# Mutating a minibinder against the NrdR ATP-cone domain

The starting design is a 93-residue minibinder that rests its third and fourth helices on a mostly helical surface of its target, the ATP-cone domain of the transcriptional repressor NrdR from Legionella pneumophila.

Target: PLIIKRDGRREPFHIDNLRSGMLRALEKRPVSVDDLEKAIISITEEIRRRGEREIDSQMVGELVMKELFRLDHVAYVRFASVYKRFKDVSD

Starting design: MNEEEFKKEVIKEIKEIRKEFPDGLKDEEKIDRIADAAVKVMKAHKEYKKNGGGFEELLKAIFEVFDTVEKDVSNEEFGDKILAVIVKLAYEQ

Here is the predicted structure of the unmutated complex.
Amino acid sequence: PLIIKRDGRREPFHIDNLRSGMLRALEKRPVSVDDLEKAIISITEEIRRRGEREIDSQMVGELVMKELFRLDHVAYVRFASVYKRFKDVSD
Amino acid sequence: MNEEEFKKEVIKEIKEIRKEFPDGLKDEEKIDRIADAAVKVMKAHKEYKKNGGGFEELLKAIFEVFDTVEKDVSNEEFGDKILAVIVKLAYEQ
């Protein structure tokens, strides 16, 4: 599916970008590669289950934060702080 | 628990963690500021959990507590433990 960014641009969903972002948040955290991969599968299955051609980048962020909260609370905070910094402040 | 009880619990947990980091957070005003930010996370999470709305307000609250801890707590491990306990406590409400 396509991801609708805050500025209205559309970009294809890339699982490797998702993995890289989550890995960065989980750096030095006690979370196994297996648990990370299971979380990525859960996120991609939810996106697929919705069946939408276009999805809001905020919704992807919410899915990621839900999984990170379950995996590691510090990673959750770190991802949220980076996510907020990159969001358009107008909304 | 109400905001007052939650704030007291956060302060208690920060002081327990401080026993492992004796040079950190000696300034009680800094502990109070971190706990105030934690209350905002608890309140924002309750609203988000209730109806799914207010995601932006939840992000603001989380960023504020992260920023406050980062500025006031120089030891990274200490700061991480504080953030973890705050998130855990806020979400248990």
């Amino acid at each position: 599916p396509l991801i609708i960014k805050r500025d209205g641009r559309r970009e294809p969903f890339h699982i490797d970008n998702l993995r890289s972002g989550m890995l960065r948040a989980l750096e030095k955290r006690p979370v196994s590669v297996d648990d990370l991969e299971k979380a990525i599968i859960s996120i991609t299955e939810e996106i697929r289950r919705r069946g939408e051609r276009e999805i809001d980048s905020q919704m992807v962020g919410e899915l990621v934060m839900k999984e990170l909260f379950r995996l590691d609370h510090v990673a959750y905070v770190r991802f949220a702080s980076v996510y907020k910094r990159f969001k358009d402040v107008s909304d | 628990m109400n905001e007052e009880e939650f704030k007291k619990e956060v302060i208690k947990e920060i002081k327990e963690i401080r026993k492992e980091f004796p040079d950190g957070l000696k300034d009680e005003e800094k502990i109070d500021r971190i706990a105030d930010a934690a209350v905002k996370v608890m309140k924002a999470h309750k609203e988000y959990k209730k109806n799914g709305g207010g995601f932006e307000e939840l992000l603001k609250a989380i960023f504020e507590v992260f920023d406050t801890v980062e500025k006031d707590v120089s030891n990274e491990e200490f700061g991480d433990k504080i953030l973890a306990v705050i998130v855990k406590l806020a979400y248990e409400q």

Binder helix 3 lays F55, L59, I62, F63 and F66 across a patch that includes target M65, V77 and A80. Helix 4 sets V87 and Y91 against target F69 and Y76, while binder E56, E76 and D80 form salt bridges. Every structure and outcome here is computed, and none is measured.

## 1. D80Y

Binder D80, on helix 4, forms salt bridges with target R29 and R78 and touches target V74. Is this binder improved by D80Y?

It appears not; predicted binding worsens. The variant has no reliable pose, but tyrosine probably cannot replace a negative charge between arginines.

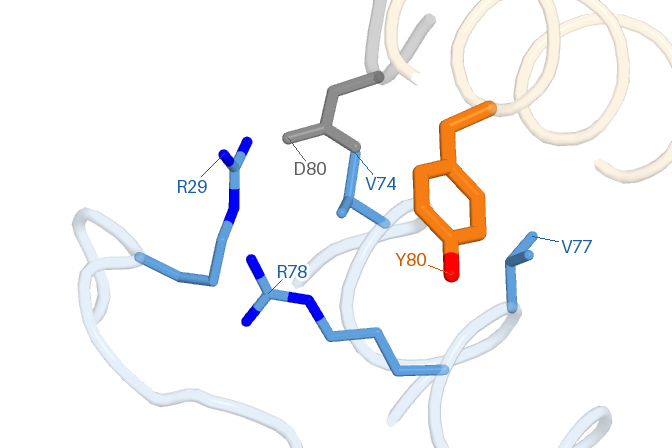
D80Y near target R29, V74, V77 and R78, with the old side chain gray, the new one orange and target residues blue. The close-ups each come from a single predicted structure, whose polar contacts are dashed; a bond that most other predictions lack is treated as absent in the text.

## 2. A84M

Binder A84, on helix 4, grazes target H73 and V74. Would swapping the running best for the A84M variant improve binding?

No, it is a large predicted setback. The binder's placement becomes uncertain, perhaps because methionine needs more room than this spot offers.

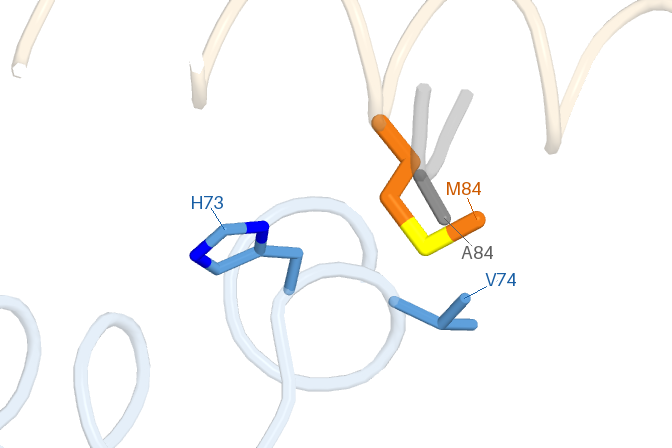
A84M beside target H73 and V74.

## 3. I62L

Binder I62, on helix 3, rests against target Y76, V77 and A80. Before I62L goes on an order sheet, does it hurt binding?

No, it is predicted to help, and the variant becomes the running best. Leucine keeps target Y76 and A80 but leaves V77. The contacts do not explain the gain, though leucine generally suits a helix better than isoleucine.

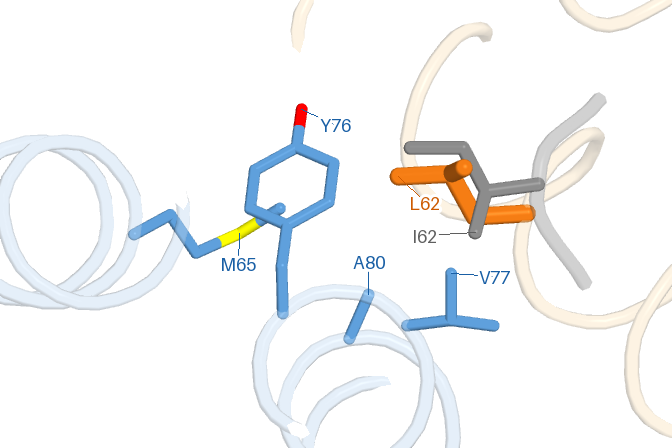
I62L among target M65, Y76, V77 and A80.

## 4. Y48E

In the running best, Y48 on helix 2 lies against target E62 and hydrogen-bonds to it. What does Y48E do to the strength of the complex?

It weakens the modelled complex. Glutamate finds no lasting contact, plausibly because target E62 repels another acid.

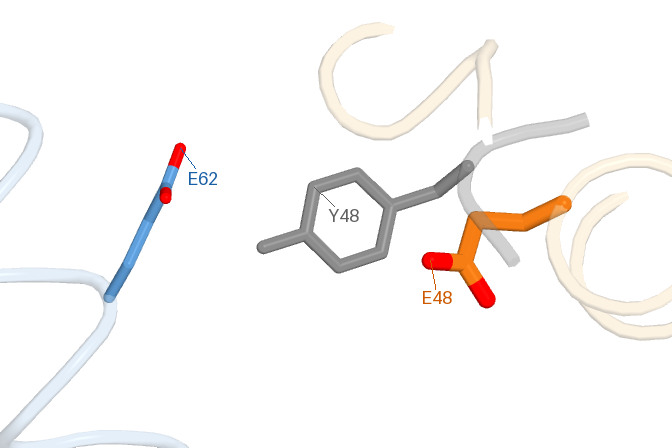
Y48E beside target E62.

## 5. F63V and F66L

On binder helix 3, F63 touches target S81 and R85, and F66 touches target V77 and S81. What is the net effect of F63V with F66L?

A large gain in predicted binding, and both mutations are carried forward. V63 meets target A80, S81 and K84, L66 meets target V77 and R78, and binder F55 now reaches target Y83. Smaller side chains may let the helix settle closer, though neither mutation can be credited alone.

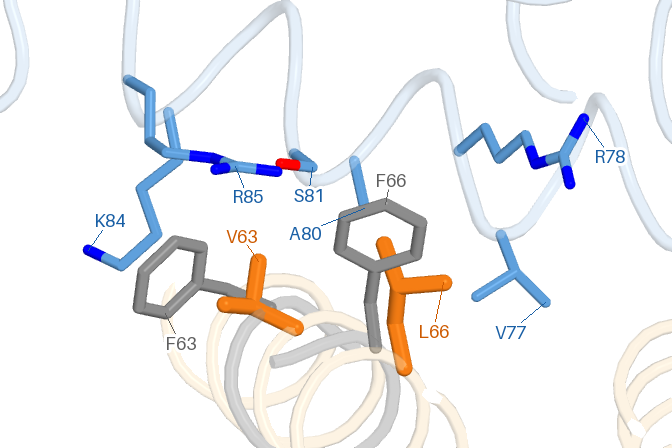
F63V and F66L with target V77, R78, A80, S81, K84 and R85.

## 6. L59F and D80N

Binder L59, on helix 3, nestles among target M65, A80 and Y83, while binder D80 pairs with target R29 and R78. Is this binder improved by L59F with D80N?

It appears not; predicted binding worsens greatly. F59 keeps the same partners, but N80 retains only target V74, and binder V63 loses target K84. The missing salt bridges are a likely cause, although the larger ring may contribute.

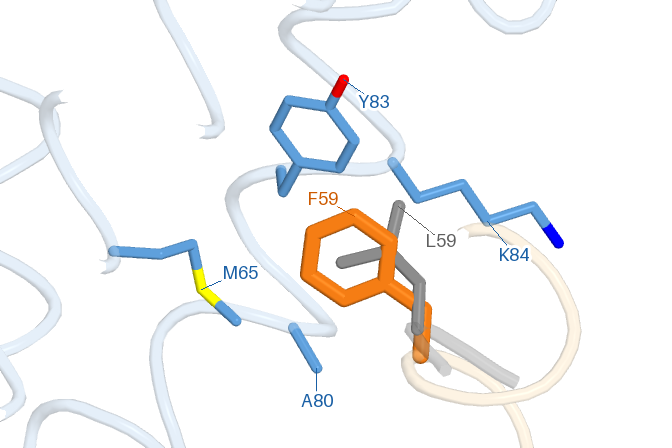
L59F among target M65, A80, Y83 and K84.

## 7. V65L and V87Y

Binder V65, on helix 3, brushes target V77, and binder V87, on helix 4, sits against target F69, H73 and Y76. Would a variant with V65L and V87Y improve on the running best?

No, the prediction is a major setback, with no dependable pose. Tyrosine may be too large for valine's place among the target's rings, but V65L could share the blame.

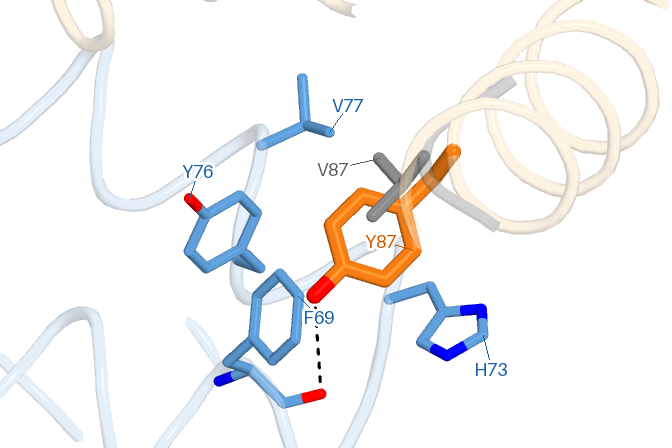
V87Y among target F69, H73, Y76 and V77.

## 8. Y48K and Y91K

Binder Y48 hydrogen-bonds to target E62, and binder Y91, on helix 4, leans on target F69. Do Y48K and Y91K together hurt binding?

Yes, predicted binding suffers badly, and the binder cannot be placed with confidence. Lysine might seem a good partner for target E62, but the flexible chains probably fail to replace the packing of one or both rings.

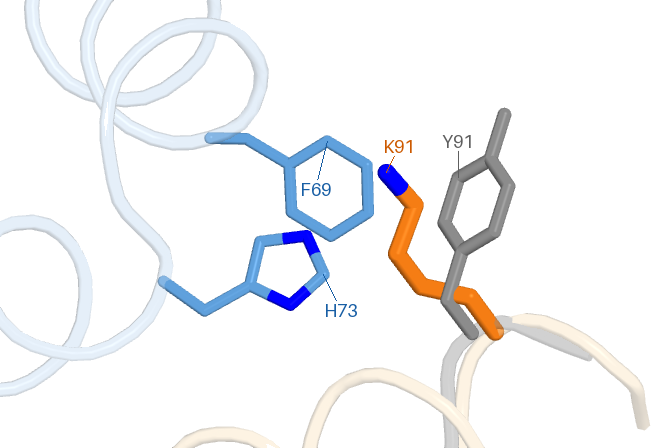
Y91K, laid onto the earlier design's pose, near target F69 and H73.

## 9. L58V and V87I

Binder L58, on helix 3, skims target Y76, while binder V87 contacts target F69, H73 and Y76. What do L58V and V87I do to the strength of the complex?

They are predicted to weaken it sharply. V58 still skims target Y76, but I87 trades that residue for target V77. Binder Y48 loses its hydrogen bond, and binder F55 and V63 lose target Q58 and A80, respectively. Even conservative mutations can apparently shift the whole interface.

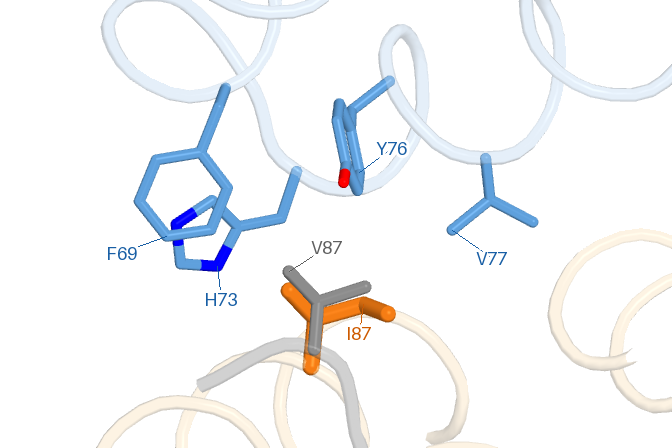
V87I among target F69, H73, Y76 and V77.

## 10. E56K and A84G

Binder E56, on helix 3, forms a salt bridge with target K84, and binder A84 lightly touches target H73 and V74. What is the net effect of E56K with A84G?

A net loss in predicted binding. K56 gives up the bridge and sits near the positive target R6, while G84 keeps alanine's faint contacts. Charge repulsion, a helix loosened by glycine, or both could be responsible.

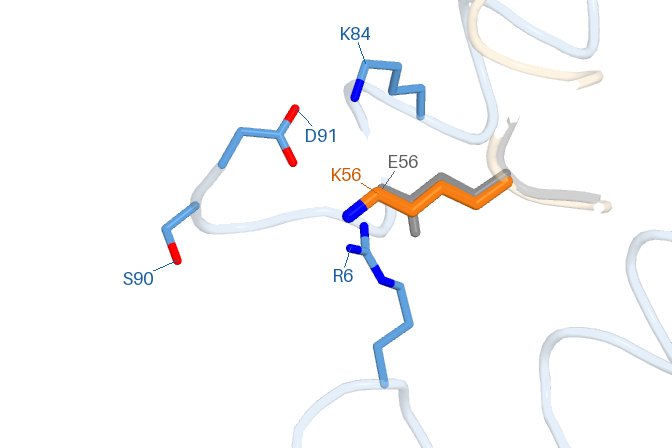
E56K near target R6, K84, S90 and D91.

## 11. D80Y and V87L

On helix 4, binder D80 bridges target R29 and R78, and binder V87 meets target F69, H73 and Y76. Is this binder improved by D80Y with V87L?

It appears not; predicted binding falls steeply, and no trustworthy pose emerges. D80Y is unfavorable alone in the starting design, so the lost charge probably matters here too. Leucine's share is unclear.

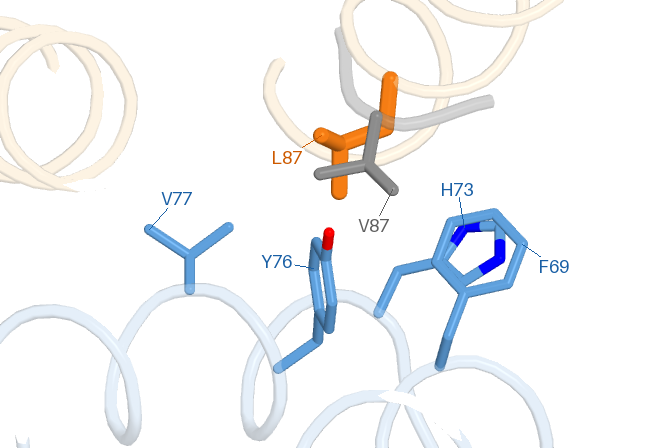
V87L among target F69, H73, Y76 and V77.

## 12. F55S and K60R

On binder helix 3, F55 spreads across target Q58, E62, M65 and Y83, while K60 just reaches target K84. Would swapping in F55S and K60R improve binding?

No, a severe setback is predicted. S55 merely grazes target K87, and R60 puts positive charge near target K84. Binder Y48 loses its hydrogen bond, and binder V63 and V87 lose some packing. Removing the broad ring likely unseats the binder, and repulsion may add to the cost.

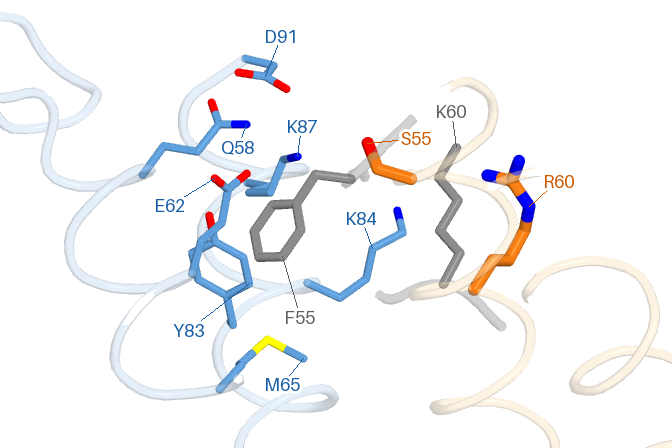
F55S and K60R with target Q58, E62, M65, Y83, K84, K87 and D91.

## 13. K60L

Binder K60 makes only glancing contact with target K84. Before K60L is ordered, does it hurt binding?

No, it is essentially neutral in the prediction, and the running best stands. L60 lies against target K84 while binder V63 loses that contact, so the changes may cancel.

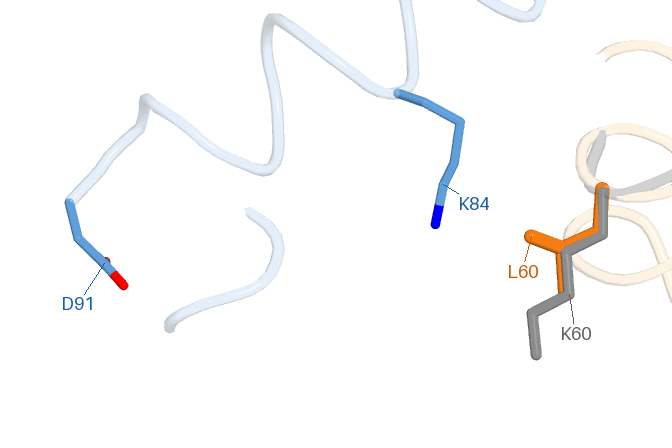
K60L near target K84 and D91.

## 14. K19R and F55K

Binder K19, on helix 1, has no lasting target contact, whereas binder F55 covers target Q58, E62, M65 and Y83. What do K19R and F55K do to the strength of the complex?

They weaken the computed complex. R19 stays off the interface, K55 forms a salt bridge with target E62, and binder D67 gains one with target R85. However, binder Y48 loses its hydrogen bond, and binder L59 and L62 leave target A80. The new charge pairs seem not to repay the lost hydrophobic packing.

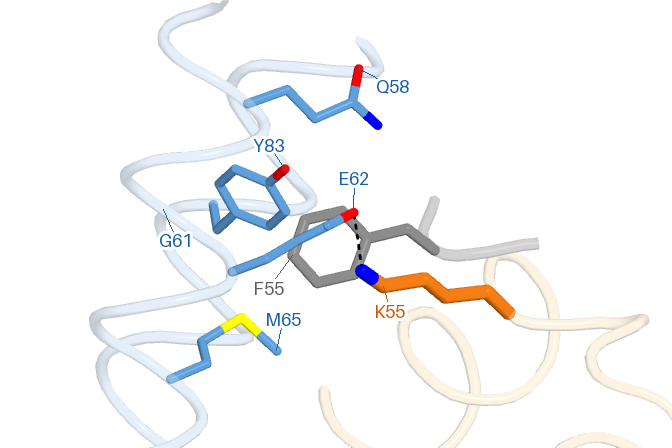
F55K among target Q58, G61, E62, M65 and Y83.

## 15. F55N and E56W

Binder F55 covers the patch around target M65, and binder E56 pairs with target K84. What is the net effect of F55N with E56W?

A heavy loss in predicted binding. W56 lies against target K84, K87 and D88, but N55 makes only faint contacts, and binder V63 and L66 lose target A80 and R78, respectively. Tryptophan's added surface probably cannot offset losing both the phenylalanine and the salt bridge.

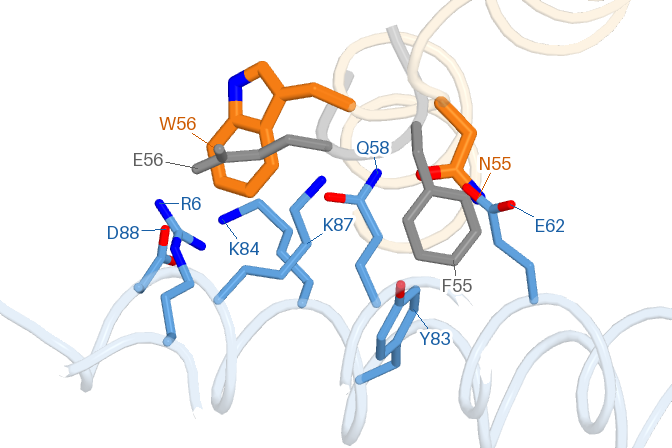
F55N and E56W with target R6, Q58, E62, Y83, K84, K87 and D88.

## 16. L66Y

Binder L66 rests on target V77 and R78. Is this binder improved by L66Y?

It appears not; modelled binding worsens. Tyrosine keeps those partners and adds target S81, but binder V63 loses target A80, and binder E56 nears the like-charged target D88. A ring here may prop the helix out of position, consistent with the gain in variant 5.

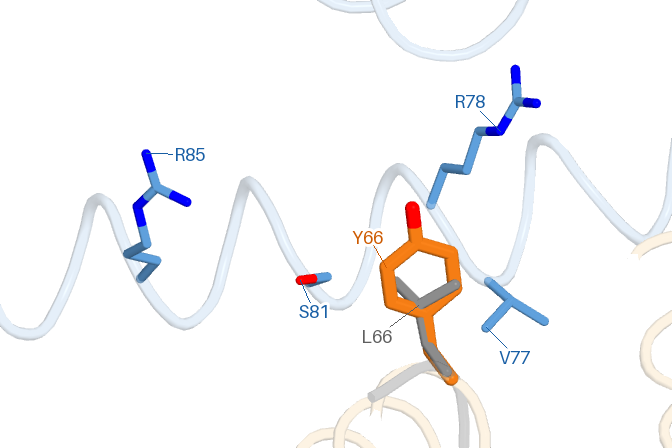
L66Y among target V77, R78, S81 and R85.

## 17. L59D

Binder L59 sits among target M65, A80 and Y83. Would the L59D variant improve on the running best?

No, it is a large predicted setback, leaving the pose unresolved. Burying a charge against this hydrophobic patch is probably costly, since aspartate must shed its water.

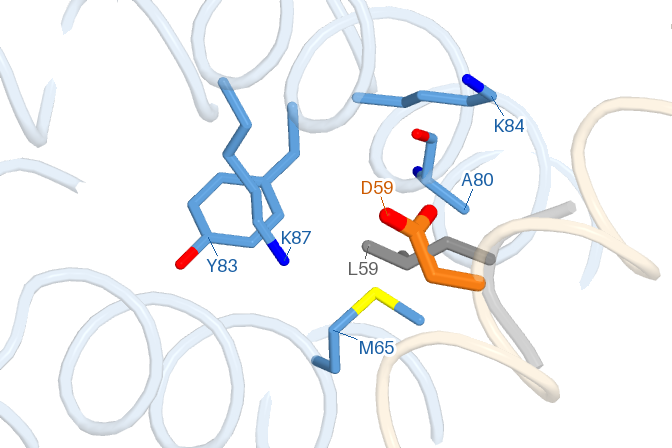
L59D among target M65, A80, Y83, K84 and K87.

## 18. K60D and K88I

Binder K60 brushes target K84, and binder K88, on helix 4, brushes target H73. Do K60D and K88I together hurt binding?

No, they are predicted to help, and the variant becomes the running best. D60 forms a salt bridge with target K84, and I88 settles against target H73. Both complementary charge and added packing are plausible contributors, and their shares cannot be separated.

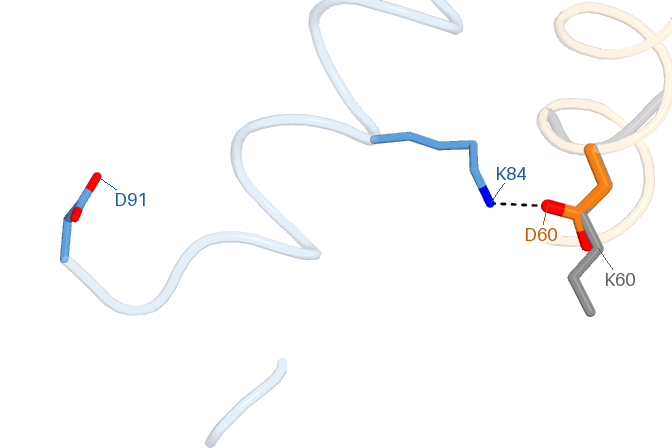
K60D near target K84 and D91.

## What this target wants from a binder

The best design overall carries K60D, I62L, F63V, F66L and K88I, and is predicted to bind far better than the start.

Final design: MNEEEFKKEVIKEIKEIRKEFPDGLKDEEKIDRIADAAVKVMKAHKEYKKNGGGFEELLDALVEVLDTVEKDVSNEEFGDKILAVIVILAYEQ

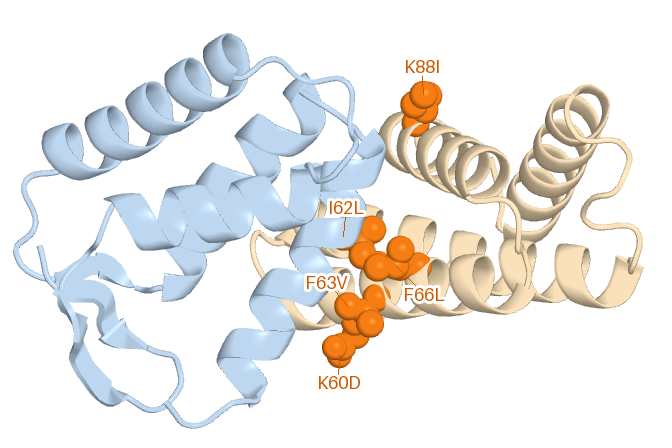
The final complex, with the target pale blue, the binder pale orange and side chains that differ from the start as orange spheres.

The predictions favor a closely fitted hydrophobic face on binder helix 3: phenylalanine at 55 and leucine at 59 over target M65 and Y83, then the modest aliphatic side chains of binder L62, V63 and L66 along the target helix from Y76 to K84. On helix 4, they favor compact V87, with I88 and Y91 beside it, against the patch around target F69 and H73.

Around that core, they favor acids at binder 56, 60 and 80, facing target R6, R29, R78, K84 and K87, and tyrosine at binder 48 to hydrogen-bond with target E62. Binder E76 also pairs with target R78, but is never varied.

The predictions disfavor polar or charged replacements at binder 55 and 59, a ring at 66, extra bulk at 84 or 87, positive charge at 56 or 60, and loss of the acid at 80. Many of these preferences rest on paired mutations, so they are less certain than those tested singly.